User: The target is a DUF3283 family protein from Vibrio: MSINLSTLPAKDKNKIELDKQASFLVWKLREAKASPEEITRSADKIQDPDERSMFLESIAKYKRIMGLG

The starting antibody Fv, with its heavy (H:) and light (L:) chains each numbered sequentially, is: VH: QVQLVQSGAEVKKPGSSVKVSCKASGYGANIPVINWVRQAPGQGLEWMGRIFPLLGFIDYNGKFKGRVTITADKSTSTAYMELSSLRSEDTAVYYCAREGRGGNTILYWGQGTLVTVSS VL: DIVMTQTPLSLPVTPGEPASISCRSSKSLLKTNGKYALYWYLQKPGQSPQLLIYQASNRASGVPDRFSGSGSGTDFTLKISRVEAEDVGVYYCAQTFDLPFTFGGGTKVEIK

Predicted complex (target, then binder):
Amino acid sequence: MSINLSTLPAKDKNKIELDKQASFLVWKLREAKASPEEITRSADKIQDPDERSMFLESIAKYKRIMGLG
Amino acid sequence: QVQLVQSGAEVKKPGSSVKVSCKASGYGANIPVINWVRQAPGQGLEWMGRIFPLLGFIDYNGKFKGRVTITADKSTSTAYMELSSLRSEDTAVYYCAREGRGGNTILYWGQGTLVTVSS
Amino acid sequence: DIVMTQTPLSLPVTPGEPASISCRSSKSLLKTNGKYALYWYLQKPGQSPQLLIYQASNRASGVPDRFSGSGSGTDFTLKISRVEAEDVGVYYCAQTFDLPFTFGGGTKVEIK
């Protein structure tokens, strides 16, 4: 069963997209394809404080999952 | 069970620095986002910034940029706010306050730390 | 920065009577999730602020039902249906829609 992103409310699509961005960035960090400063730059671009918090929470989650602490 | 305990009152001279601590107990490894808010005597509330302790990411109020340093020590579950180049108008009660999970709700405040700046 | 304007600055009330406090923001506080990033705090004399109302209209845990919040867009109201002696203090509205987070100037509620 798959979720069609085009039918989700805007708030749910944004949360999913932020989670995907966080997962990808953490993967790059693990593979040494990005530096920790990219977390800061990415978070700084997110002007909405709620979305910034969601992104950072996802970063912390994926760091745990991928063994980066 | 969840507590925010701040360091004790301080008296400082102009031009010096102060570092206020805020220990978050009862959270284990999931230390919450900690905000810093100050209140000058008889005045309102002023947000100084916040830290995401697990990542070390900090949002500063630009008004304080250059004078405020917010840090955290994950191993002791303690957040810190340091204010440099103190002036008499920095005399205030400094609060730490935690956010609720998943957002910006400033939910629970520490007891406050009085910093008095006098010559 | 979002400017938060509270009125009145001082609100003397008779116990048992209603009180109403207005908070106006310089920008709409409506988030994409349909909630308002607007909060009310009470600071009783000698105490830390305590949360009363979150997201414009929801009472925080342990807050008596005589407190209610309402409003939309840029205009918000805190109402106390029957003021009690323990309600004395300074009330602050706050926004978390944009950084920096900002507070209203406060409304001092006191018993006459």

Model: All structures and binding effects here are computed, and only experiments could confirm them.

User: H:Phe57, in CDR-H2, rests against the target's Thr40, Ala43, Asp44, Arg52 and Leu56. What does changing H:Phe57 to Glu do?

Model: Predicted affinity is lower than for the starting design, our reference, and no reliable pose emerges. Glutamate probably covers this patch poorly and brings negative charge near Asp44.

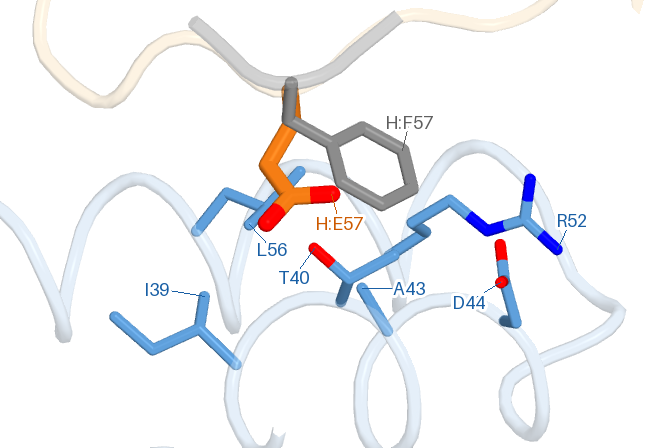
H:Phe57 to Glu, overlaid on the earlier pose, with the old side chain gray, the new one orange, and target residues including Asp44, Arg52 and Leu56 blue. Throughout, dashed lines are the polar contacts of just the one model drawn; the description keeps to bonds found in a majority of the models.

User: H:Phe52 lies against the target's Ser53 and Leu56. How about H:Phe52 to Val?

Model: The calculation disfavors it and cannot place the binder with confidence. Valine is hydrophobic too, but may be too short to reach Leu56.

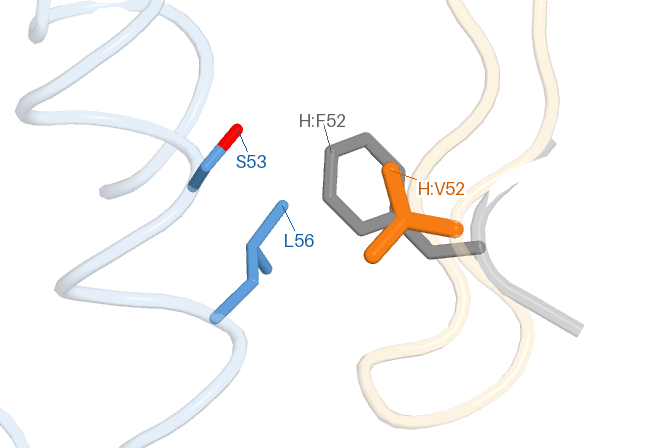
H:Phe52 to Val, overlaid on the earlier pose, beside target Ser53 and Leu56.

User: H:Asp59 forms a salt bridge with the target's Arg52. What about H:Asp59 to Tyr?

Model: Computed binding goes down sharply, leaving the pose uncertain. The charge pair is gone, and the bulky ring may crowd Arg52.

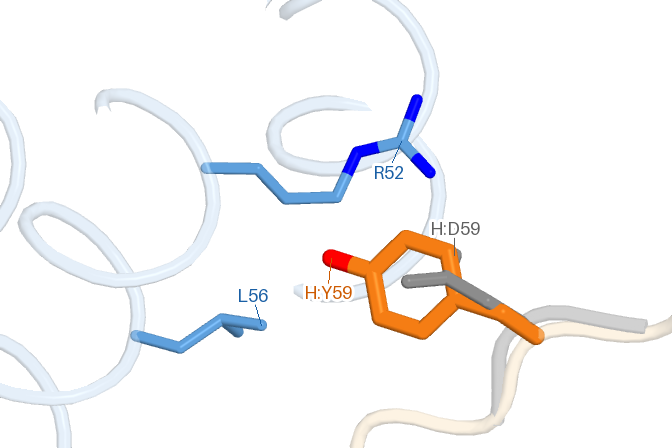
H:Asp59 to Tyr, overlaid on the earlier pose, near target Arg52 and Leu56.

User: At the ring covering target Asp44, Arg52 and Leu56, what happens with H:Phe57 to Lys?

Model: The predicted effect is strongly negative, with no dependable pose. Lysine could in principle pair with Asp44, but it likely loses the flat packing surface and repels Arg52.

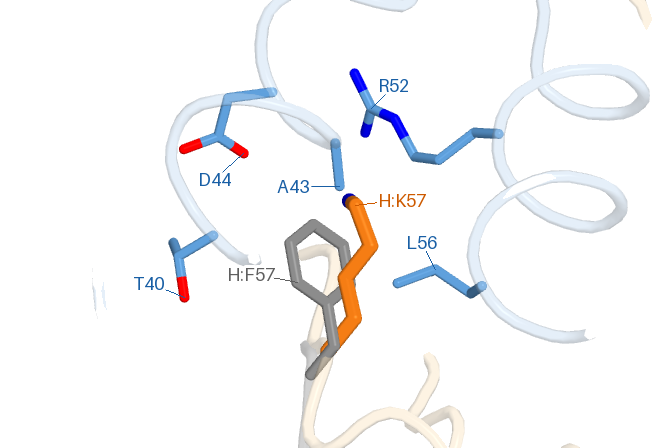
H:Phe57 to Lys, overlaid on the earlier pose, among target Asp44, Arg52 and Leu56.

User: In CDR-L1, L:Lys31 leans on the target's Asp50 and forms a salt bridge with it. And L:Lys31 to Arg?

Model: Predicted affinity is much lower, and the binder's placement is unclear. The charge is preserved, so perhaps arginine's broader tip fits poorly where lysine's compact amine sits.

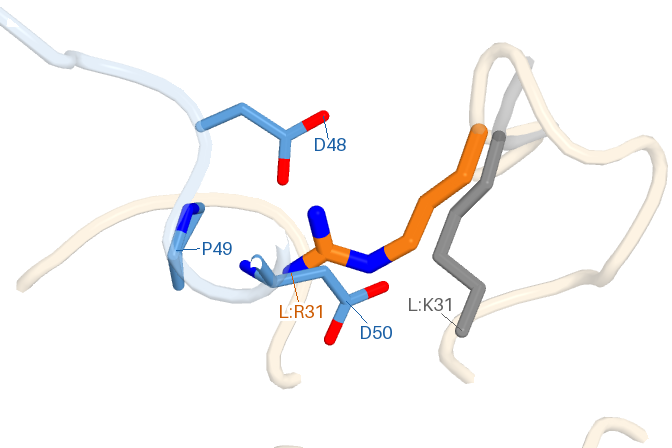
L:Lys31 to Arg, overlaid on the earlier pose, near target Asp48, Pro49 and Asp50.

User: How does H:Phe57 to Ile fare on the target patch around Ala43 and Leu56?

Model: Computed binding goes down, without a trustworthy pose. Hydrophobicity alone seems insufficient, as a branched side chain probably cannot span what the ring covers.

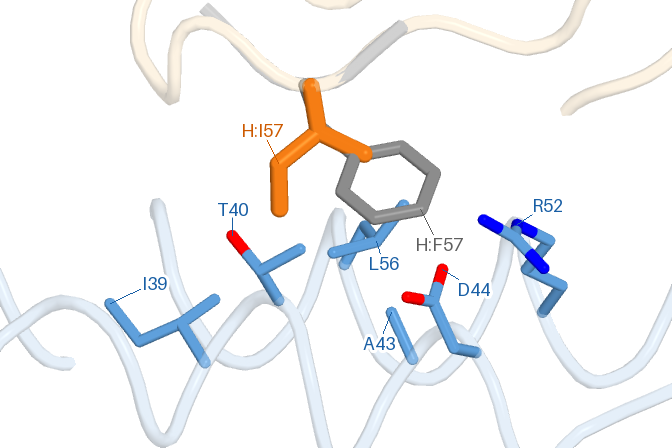
H:Phe57 to Ile, with target Thr40, Ala43, Arg52 and Leu56.

User: What if the partner of target Arg52 changes, H:Asp59 to Asn?

Model: Predicted affinity is about level, so the reference stays. However, the binder adopts a different pose, where H:Asn59 only grazes the target's Trp27. The tie therefore does not show that the salt bridge is dispensable in the original pose.

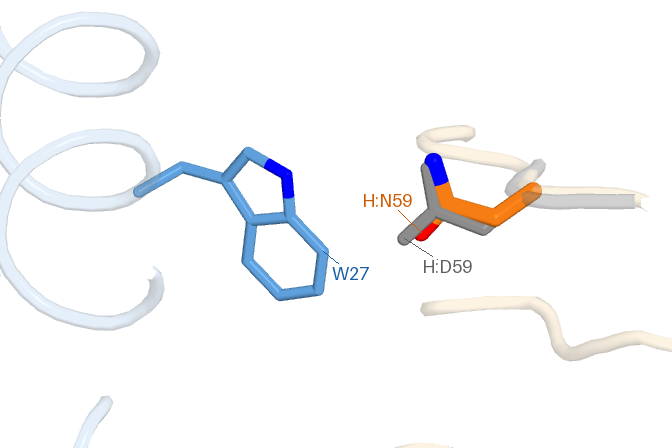
H:Asp59 to Asn, with the old binder overlaid on the new pose, near target Trp27.

User: H:Arg50, in CDR-H2, makes only light contact with the target's Pro49 and Ser53. What comes of H:Arg50 to Trp?

Model: This candidate is heavily disfavored by the calculation, which finds no convincing pose. The rigid indole may not fit a space that flexible, polar arginine can occupy.

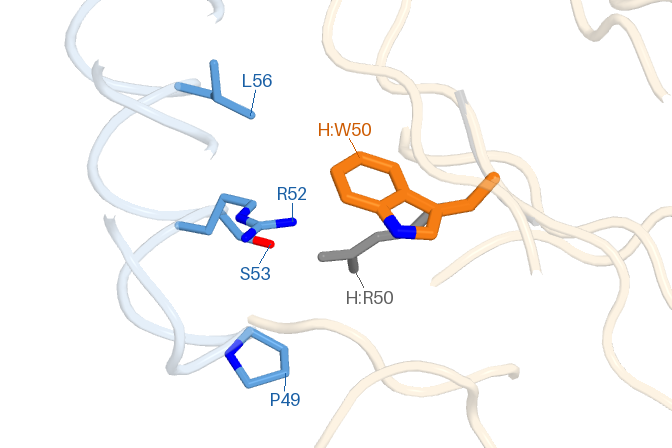
H:Arg50 to Trp, overlaid on the earlier pose, near target Pro49, Arg52 and Ser53.

User: And H:Phe52 to Tyr, at the ring against target Ser53 and Leu56?

Model: Computed binding falls steeply, and the pose is unresolved. The added hydroxyl may lack room or a hydrogen-bond partner. Together with valine, this suggests a site closely fitted to phenylalanine.

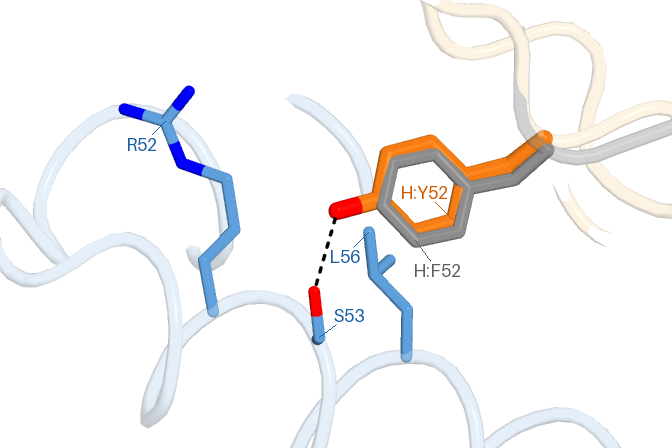
H:Phe52 to Tyr, beside target Arg52, Ser53 and Leu56.

User: What about L:Lys31 to Asn, at the salt bridge to target Asp50?

Model: The predicted effect is very negative, and no firm pose appears. Asparagine is short and neutral. Given the arginine result, this position seems to need both lysine's charge and its shape.

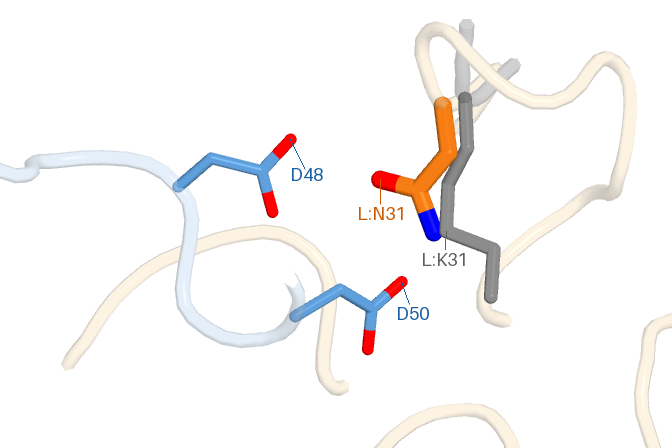
L:Lys31 to Asn, overlaid on the earlier pose, near target Asp48 and Asp50.

User: How about H:Phe57 to Tyr, where the ring meets target Thr40, Ala43, Asp44, Arg52 and Leu56?

Model: Predicted affinity is much higher, and this candidate becomes the reference. H:Tyr57 still sits against Thr40, Ala43, Arg52 and Leu56, and now hydrogen-bonds to Asp44 and Arg52. It likely keeps the aromatic surface that Glu, Lys and Ile lack, while its hydroxyl suits the patch's polar edge.

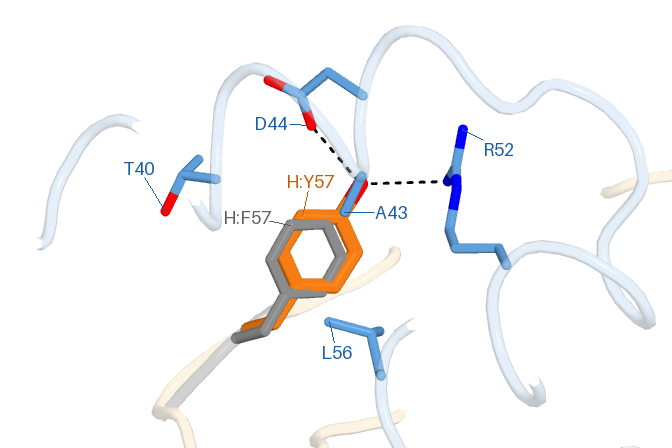
H:Phe57 to Tyr, among target Thr40, Ala43, Asp44, Arg52 and Leu56.

User: L:Asp98, in CDR-L3, just brushes the target's Pro49. What does L:Asp98 to Arg do?

Model: The calculation favors it, so it joins H:Tyr57 in the reference. L:Arg98 lies against the target's Gln47, although H:Asn104 loses its packing on Pro49. Longer reach probably helps, as may a positive charge near this acidic stretch of the target, though no salt bridge appears for it.

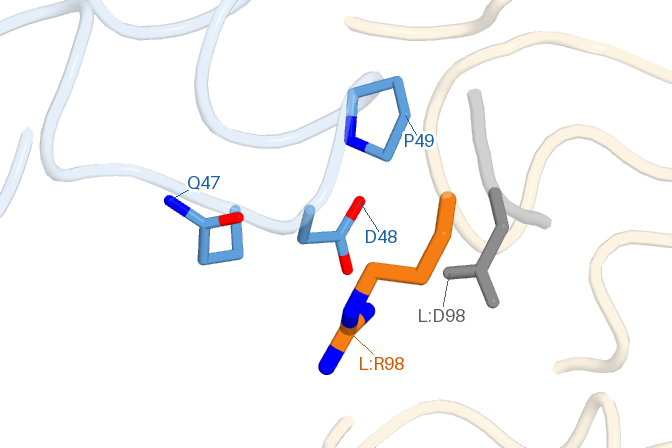
L:Asp98 to Arg, near target Gln47, Asp48 and Pro49.

User: In CDR-H3, H:Asn104 now only skims the target's Asp50. And H:Asn104 to Thr?

Model: Computed binding is essentially unchanged, and the change is not kept. H:Thr104 nestles against Pro49 and Asp50 and hydrogen-bonds to Asp50, including through backbone. These added contacts do not explain the tie.

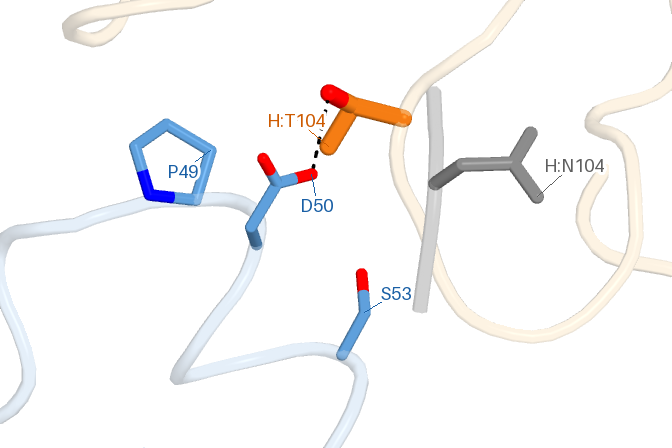
H:Asn104 to Thr, with the old binder overlaid on the new pose, near target Pro49, Asp50 and Ser53.

User: L:Thr96, in CDR-L3, is in faint contact with target Pro49 and Asp50. What about L:Thr96 to Phe?

Model: The predicted effect is neutral, so the reference holds. L:Phe96 merely brushes Pro49, suggesting that the larger side chain finds little extra target surface.

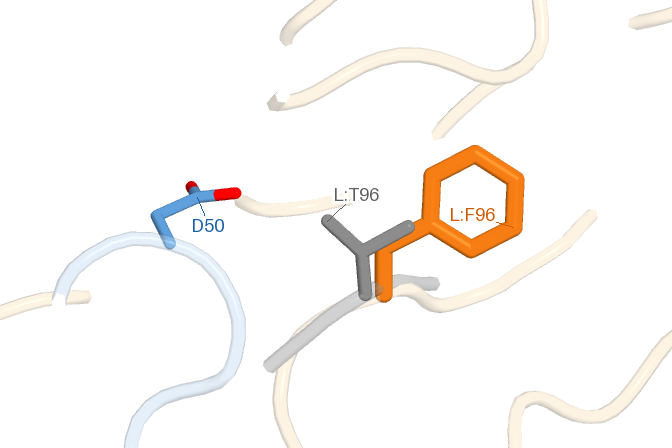
L:Thr96 to Phe, near target Asp50.

User: H:Gly102, in CDR-H3, makes a backbone hydrogen bond with the target's Glu57. How does H:Gly102 to Ser do?

Model: Predicted affinity stays about the same, and the reference keeps glycine. H:Ser102 has no persistent target contact, so that hydrogen bond may contribute little on its own.

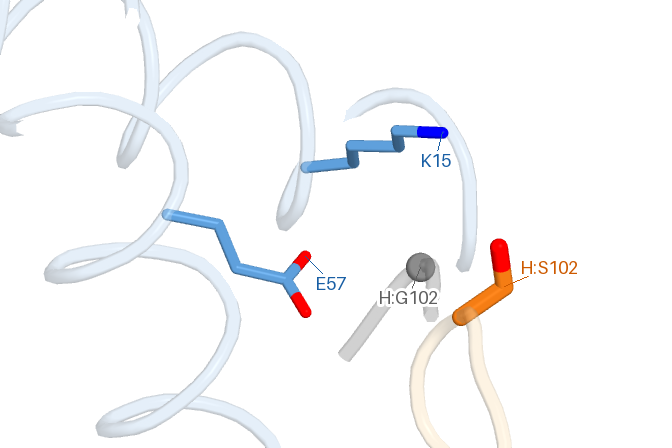
H:Gly102 to Ser, near target Lys15 and Glu57.

User: L:Leu99, in CDR-L3, rests on the target's Pro49. What happens with L:Leu99 to Gln?

Model: Computed binding goes far down, and the change is dropped. L:Gln99 still lies against Pro49, so the contacts alone do not explain it. A polar amide may be a poor substitute for leucine against the nonpolar proline ring.

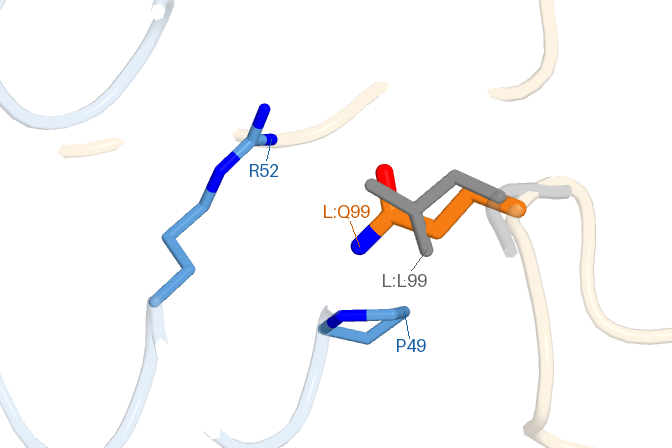
L:Leu99 to Gln, near target Pro49 and Arg52.

User: Which design is best overall?

Model: The one combining H:Phe57 to Tyr with L:Asp98 to Arg. Its predicted affinity is much higher than the starting design's, and its interface is modelled with confidence.

Its sequence is: VH: QVQLVQSGAEVKKPGSSVKVSCKASGYGANIPVINWVRQAPGQGLEWMGRIFPLLGYIDYNGKFKGRVTITADKSTSTAYMELSSLRSEDTAVYYCAREGRGGNTILYWGQGTLVTVSS VL: DIVMTQTPLSLPVTPGEPASISCRSSKSLLKTNGKYALYWYLQKPGQSPQLLIYQASNRASGVPDRFSGSGSGTDFTLKISRVEAEDVGVYYCAQTFRLPFTFGGGTKVEIK

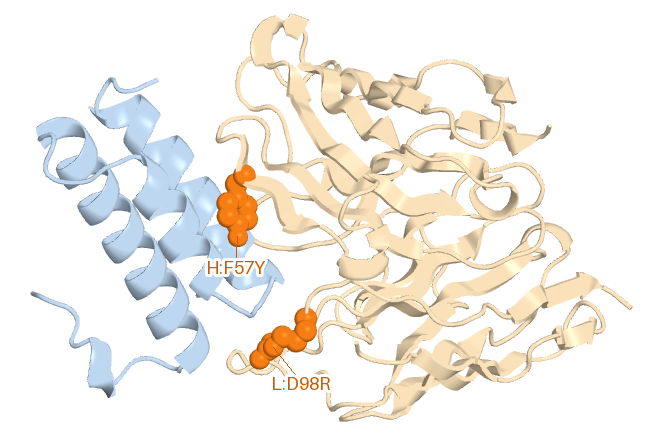
The final complex, with the target pale blue, the binder pale orange, and the changed H:Tyr57 and L:Arg98 side chains as orange spheres.

User: What does this target want from a binder?

Model: The predictions favor hydrophobic coverage of the helical surface around the target's Leu56, supplied by H:Phe52, H:Leu55 and H:Tyr57. H:52 does best as phenylalanine, while H:57 prefers a ring with a hydroxyl that can reach Asp44 and Arg52.

Complementary charges surround that patch: H:Asp59 pairs with the target's Arg52, and L:Lys31 with Asp48 and Asp50. The target's Pro49 is covered by nonpolar L:Leu99 and L:Phe101, and the long L:Arg98 reaches Gln47. H:Arg50 hydrogen-bonds to Ser53 and the Pro49 backbone. CDR-H3 adds hydrogen bonds to Asp50, Ser53 and Glu57, although the changes at H:102 and H:104 make little predicted difference.

The calculations argue against charged or aliphatic replacements at H:57, large aromatics at H:50 or H:59, and a polar amide at L:99. Even conservative swaps, Tyr at H:52 and Arg at L:31, are strongly disfavored, so shape appears to matter as much as chemical class.